Researcher: The starting design is a 77-residue minibinder: GEESEEEREERARQIFEFAQLMEYYIDRAQRGIRLSPRKMRRIVANKPPRLREMVEVFIELYADDETIAADEAEAAQ

Its target is dihydroorotase from Hyphomicrobiales: MIIDKARFPLVFLRENASSQTENPEAELEAILADGLPFVLISDHPPHEEDDEPLEAKKVRALFFKRNRALFPRNCAGAVVIEGAKATPIPLRLAAQAFGKAFGAPFHFVPDEDAAVELGNRLLMNVRARRLVENLSK

Computed backbone of the complex, before any changes:
Amino acid sequence: MIIDKARFPLVFLRENASSQTENPEAELEAILADGLPFVLISDHPPHEEDDEPLEAKKVRALFFKRNRALFPRNCAGAVVIEGAKATPIPLRLAAQAFGKAFGAPFHFVPDEDAAVELGNRLLMNVRARRLVENLSK
Amino acid sequence: GEESEEEREERARQIFEFAQLMEYYIDRAQRGIRLSPRKMRRIVANKPPRLREMVEVFIELYADDETIAADEAEAAQ
């Protein structure tokens, strides 16, 4: 998987890239720490990976836990490109519950053009929220 | 190999049950109700390994040290 920042603030998570980001969690933490609003766009639907070790799943969970305060501030949402194959309903519900918990709502769209359009709308909403918060100081 | 229709349906049921548990506990946590890992594990103790693993990952995600300590202290009473 590659974290593709070429179109920042749209940050693409590319599964089918020929290379791999050396430390994707560290790169995401750096983006979160910079404090600029961004949107995650995944080019693949969520999949259950039964063969992944439990300890690896726990390490990923710890990443989200330690960044829980920054996700709702800086991440405007997560957009999943489904392509021709719809995400199974149970997996969509689990992802949506997860997004509710972290303030980074999950959205499901058919293609990249739809993801870019939605991502830009989500960014506008976060910027508007920050403006209101600053005026309330 | 290929996953049978029965295996797909069973996986879907387990993911659906996990999604319901997750939504319930997230709603409680957002209302300030402390989670109990012991009680969560008990609810799924007789469930298949996939569901139990998903609950373990969820506990790792949401149970901070204070939550774990409070849960353990209640067990000792």

How does the binder sit?

Modeller: At the outset it has no reliable placement on the target. All structures and binding effects here are computed predictions, not measurements.

Researcher: The first trial is A12R, in the binder's first helix, where the alanine has no contacts we can trust. What happens?

Modeller: The modelled interaction gets stronger, so this becomes the reference, the best design so far and the base for further swaps. R12 lies against target E48, P88 and P90 and forms a salt bridge with E48. Its reach and positive charge probably help anchor the helix.

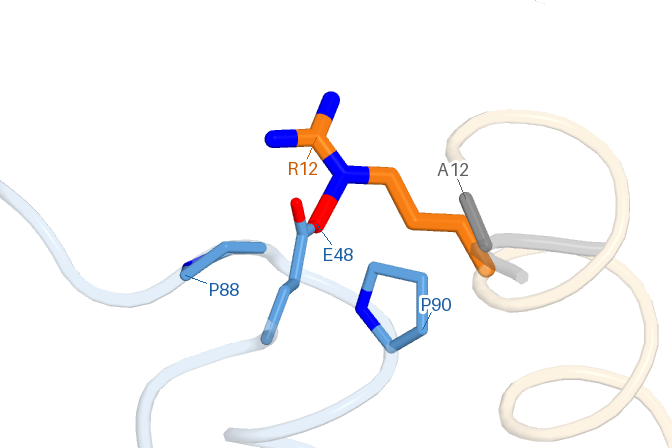
A12R, with the old side chain in gray, the new one in orange and target E48, P88 and P90 in blue. Here and below, any dashes link polar atoms that lie close in one sampled model; the text goes by what most predictions agree on, which may be fewer bonds.

Researcher: Along that helix, A29 makes no consistent contact with the target. What does A29K do?

Modeller: It strengthens the modelled interaction and is kept. The lysine sits near target R68, a like charge, which doesn't explain the gain. Elsewhere, binder E53 gains a salt bridge with target K57 and binder L61 meets target F64, while binder D27 loses its bridge to target K100. The benefit may be indirect.

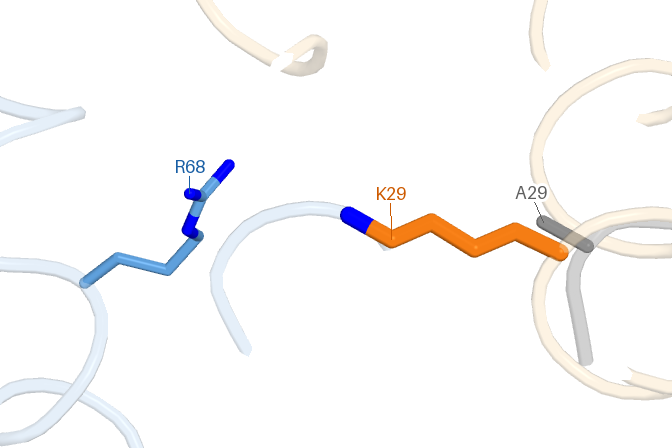
A29K beside target R68.

Researcher: V57, in the binder's third helix, rests against target K57. What about V57D?

Modeller: The modelled interaction gets much weaker, and valine stays. The binder can no longer be placed reliably. Although aspartate could pair with lysine, valine probably covers that side chain's hydrocarbon stretch, where burying a charge is costly.

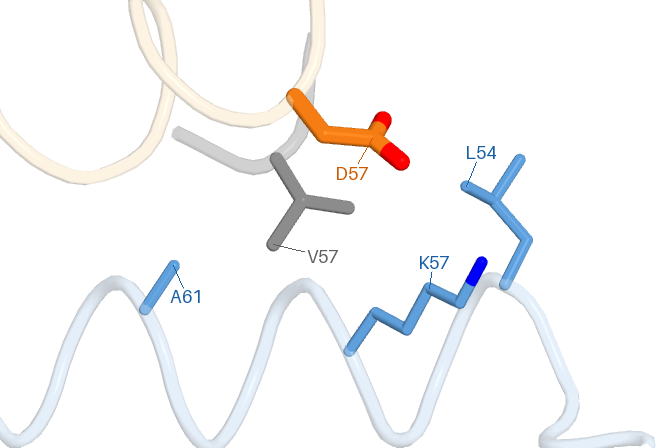
V57D with target L54, K57 and A61.

Researcher: In the same helix, Y62 touches target A101, and its backbone hydrogen-bonds to target R68. How does Y62F fare?

Modeller: Far weaker in the model, so the reference stands. Phenylalanine contacts target R68, A101 and F102, but the backbone bond is gone, as is binder R11's hydrogen bond to the backbone of target E48. Removing the hydroxyl may shift how the binder sits.

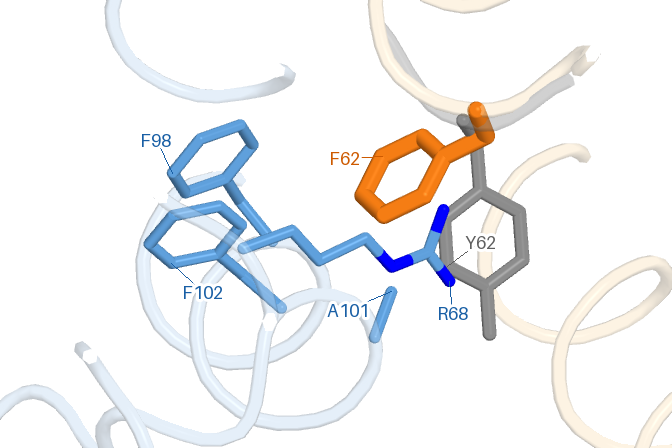
Y62F among target R68, F98, A101 and F102.

Researcher: The binder's loop residue D64 only grazes target K65 and R68. What follows from D64G?

Modeller: A weaker modelled interaction, so the swap is dropped. Glycine grazes the same residues, but binder Y62 and A63 lose their backbone hydrogen bonds to target R68 and K65, respectively. Glycine's flexibility may loosen the segment that presents them.

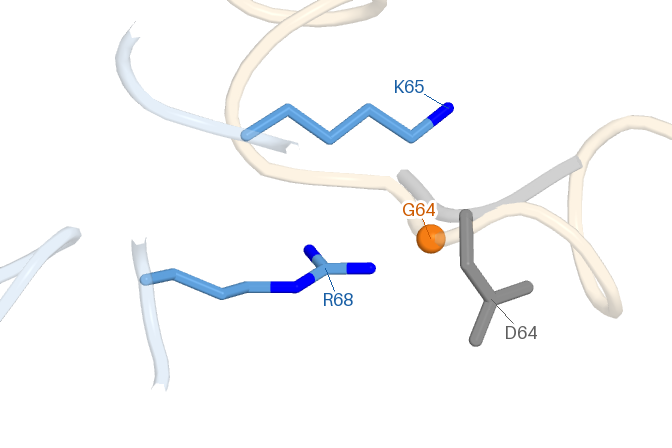
D64G near target K65 and R68.

Researcher: E3, in the binder's opening loop, lies near the like charge of target E49. And E3H?

Modeller: The modelled interaction strengthens, and H3 joins the reference. Histidine settles against target E49, while binder R8 gains contact with target E48 and a salt bridge to E49. Relieving repulsion at this acidic loop plausibly outweighs the loss of binder R11's bridge to E48.

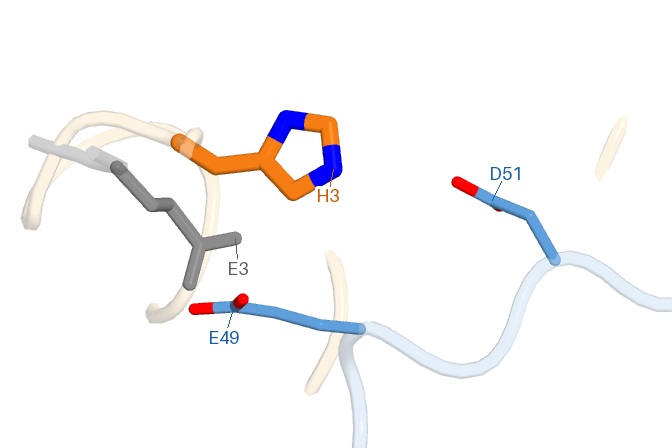
E3H with target E49 and D51.

Researcher: Binder R12 now touches target P88 and forms a salt bridge with target E48. What does R12T change?

Modeller: It weakens the modelled interaction, so arginine remains. Threonine touches only target P90, and binder R50 also loses its salt bridge to target D51. Like the original alanine, it probably lacks the length and charge to engage E48.

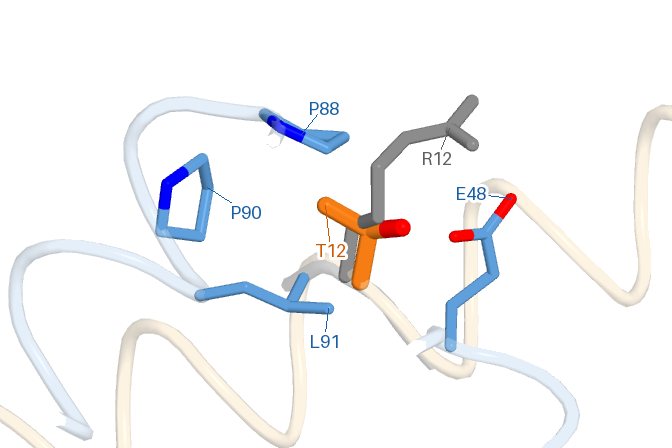
R12T alongside target E48, P88, P90 and L91.

Researcher: At the binder's tip, G1 just brushes target E49. How about G1Q?

Modeller: The modelled interaction is essentially unchanged, and G1 stays. Glutamine also just brushes E49, suggesting that this end contributes little.

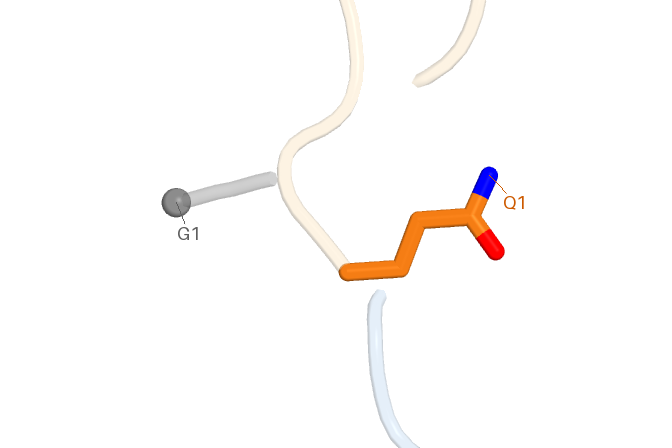
G1Q, with the old binder laid onto the new pose and no target residue close enough to draw.

Researcher: D65, in the binder's fourth helix, has only glancing contact with target K65. What comes of D65P?

Modeller: Predicted strength holds about level, leaving the reference as it is. Proline makes no lasting target contact, and binder A63 loses its backbone bond to target K65. That bond alone therefore seems dispensable.

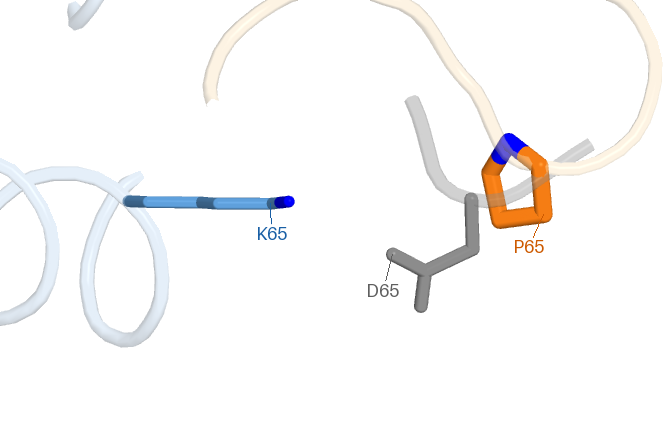
D65P with target K65.

Researcher: Back to binder Y62, with its contact on target A101 and backbone bond to target R68. What does Y62Q do?

Modeller: The modelled interaction weakens sharply, and tyrosine is retained. Glutamine only skims target A101 and F102 and, like phenylalanine, lacks the bond to R68. Poorer packing and a displaced backbone may both contribute.

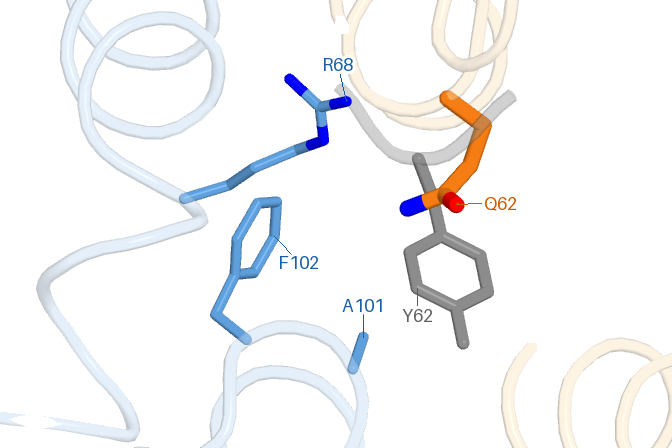
Y62Q facing target R68, A101 and F102.

Researcher: This trial pairs R8P with F16A in the first helix. R8 lies against target E48 and E49, bridging to the latter, and F16 covers target P90 and L93. What is the result?

Modeller: Together they make the modelled interaction much weaker, and neither is kept. P8 hardly reaches E48, and A16 retains only P90. Binder H3, R11 and I15 also lose contacts with the acidic loop. Proline removes a charge and may distort the helix, while alanine removes nonpolar bulk, but their effects can't be separated.

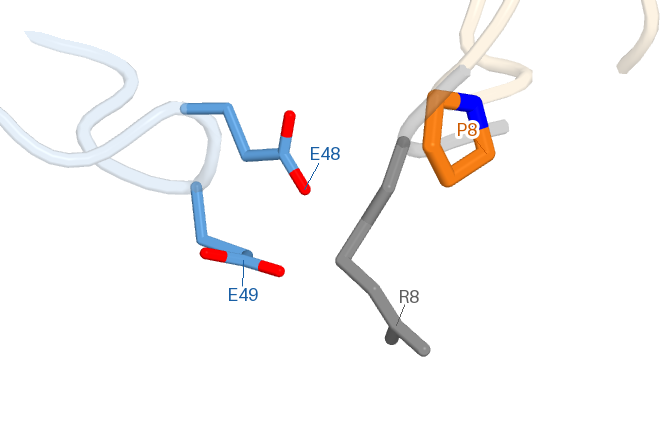
R8P beside target E48 and E49.

Researcher: In the third helix, binder E53 leans on target L54 and forms a salt bridge with target K57. What about E53F?

Modeller: The modelled interaction comes out weaker, so glutamate stays. Phenylalanine keeps the L54 contact but can't form the bridge, and binder R50's bridge to target D51 also goes. Charge pairing seems to matter more here than the nonpolar contacts gained elsewhere.

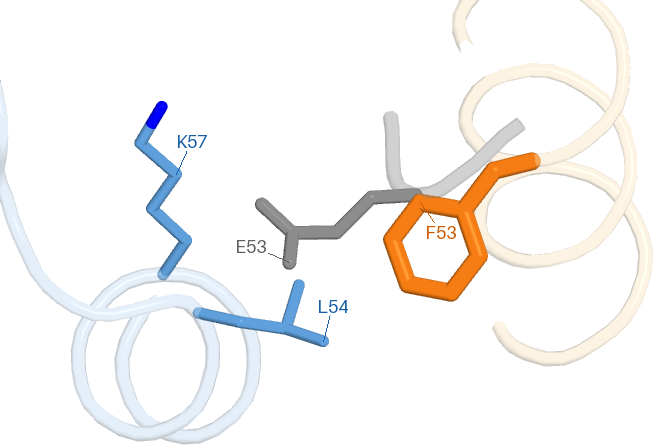
E53F with target L54 and K57.

Researcher: Binder L61 nestles among target A61, F64, F98 and F102. How does L61K turn out?

Modeller: It greatly weakens the modelled interaction and is set aside. No dependable pose remains, probably because lysine brings a charge into a nonpolar pocket with nothing to balance it.

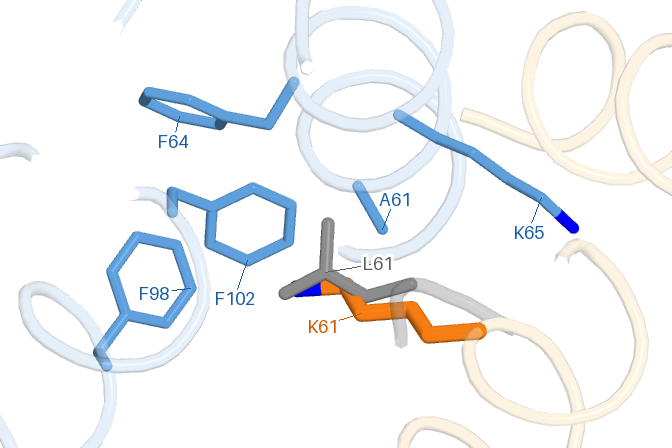
L61K laid onto the earlier design's pose, with target A61, F64, K65, F98 and F102.

Researcher: What about E60L and L61M together? Binder E60 makes a backbone hydrogen bond to target K65, and L61 occupies that same pocket.

Modeller: The modelled interaction gets stronger, and both swaps enter the reference. L60 gives up the backbone bond but lies against target K58, A61 and L62, while M61 keeps leucine's pocket partners. Either the added packing or a better fit from flexible methionine could be responsible; this trial alone can't say.

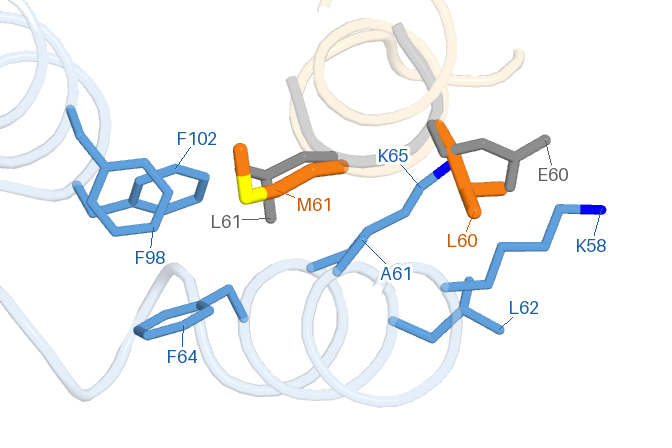
E60L and L61M among target K58, A61, L62, F64, K65, F98 and F102.

Researcher: L60E restores glutamate where leucine touches target K58, A61 and L62, leaving binder M61 in place. What happens?

Modeller: There is little change in the modelled interaction, so the reference keeps L60. Glutamate forms a salt bridge with target K58 and regains the backbone bond to target K65. Polar contacts apparently substitute for the packing, which points to methionine as the likelier source of the previous gain.

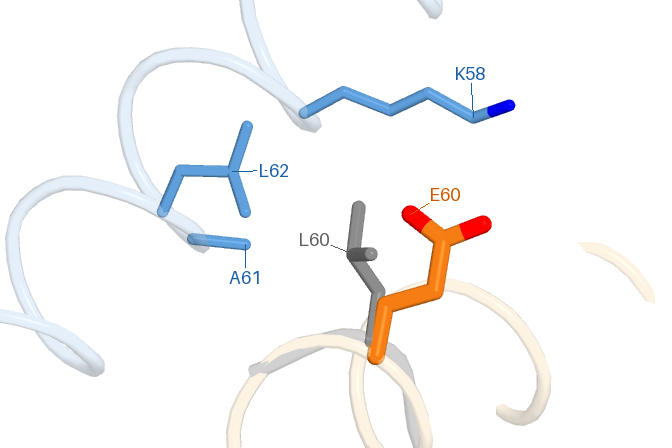
L60E next to target K58, A61 and L62.

Researcher: Binder Y62 now rests on target A101 and F102, still bonded through its backbone to target R68. And Y62D?

Modeller: The modelled interaction gets weaker, and Y62 stays. Aspartate loses the packing but preserves the R68 bond. That may be why it costs less than phenylalanine or glutamine, though those are compared with earlier references.

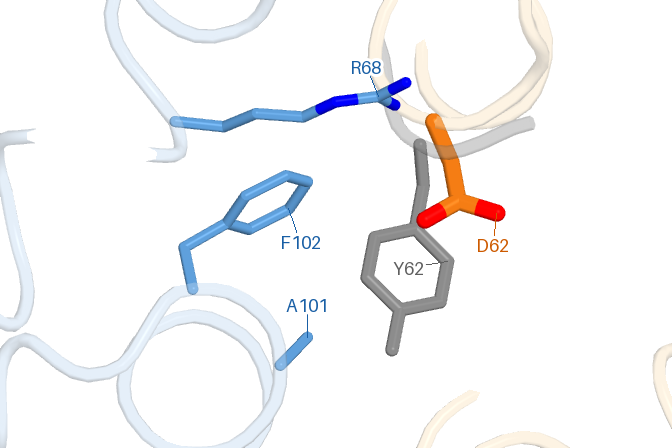
Y62D with target R68, A101 and F102.

Researcher: Which design is best overall?

Modeller: The one carrying E3H, A12R, A29K, E60L and L61M. Its modelled interaction is far stronger than the starting design's, and its interface is predicted with confidence.

Its sequence is: GEHSEEEREERRRQIFEFAQLMEYYIDRKQRGIRLSPRKMRRIVANKPPRLREMVEVFILMYADDETIAADEAEAAQ

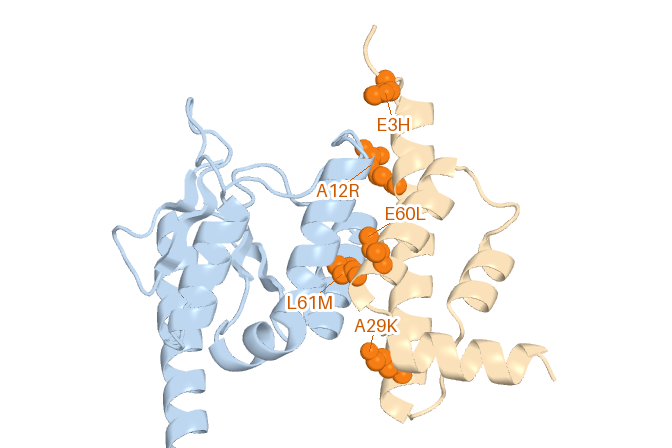
The whole final complex, with the target in pale blue, the binder in pale orange and side chains that differ from the start as orange spheres.

Researcher: So what does this target want from a binder?

Modeller: At the target's acidic E48 and E49, the predictions favor arginine at binder position 12 and histidine over glutamate at 3. Binder R8 also pairs with that loop, and F16 covers target P90 and L93, though these two are only tested together. Binder I15, A19, M22 and I26 complete the first helix's nonpolar face, without trials of their own. Lysine is preferred to alanine at 29 for unclear reasons.

On the binder's third helix, the predictions favor glutamate at 53 and valine at 57 against target K57, methionine at 61 in the phenylalanine-lined pocket, and tyrosine at 62 with its backbone bonded to target R68. Position 60 takes leucine or glutamate, and positions 1 and 65 tolerate the swaps tried. The predictions argue against aspartate at 57, lysine at 61, glycine at 64, trading away the salt bridges at 12 and 53, and replacing Y62, even with something as similar as phenylalanine.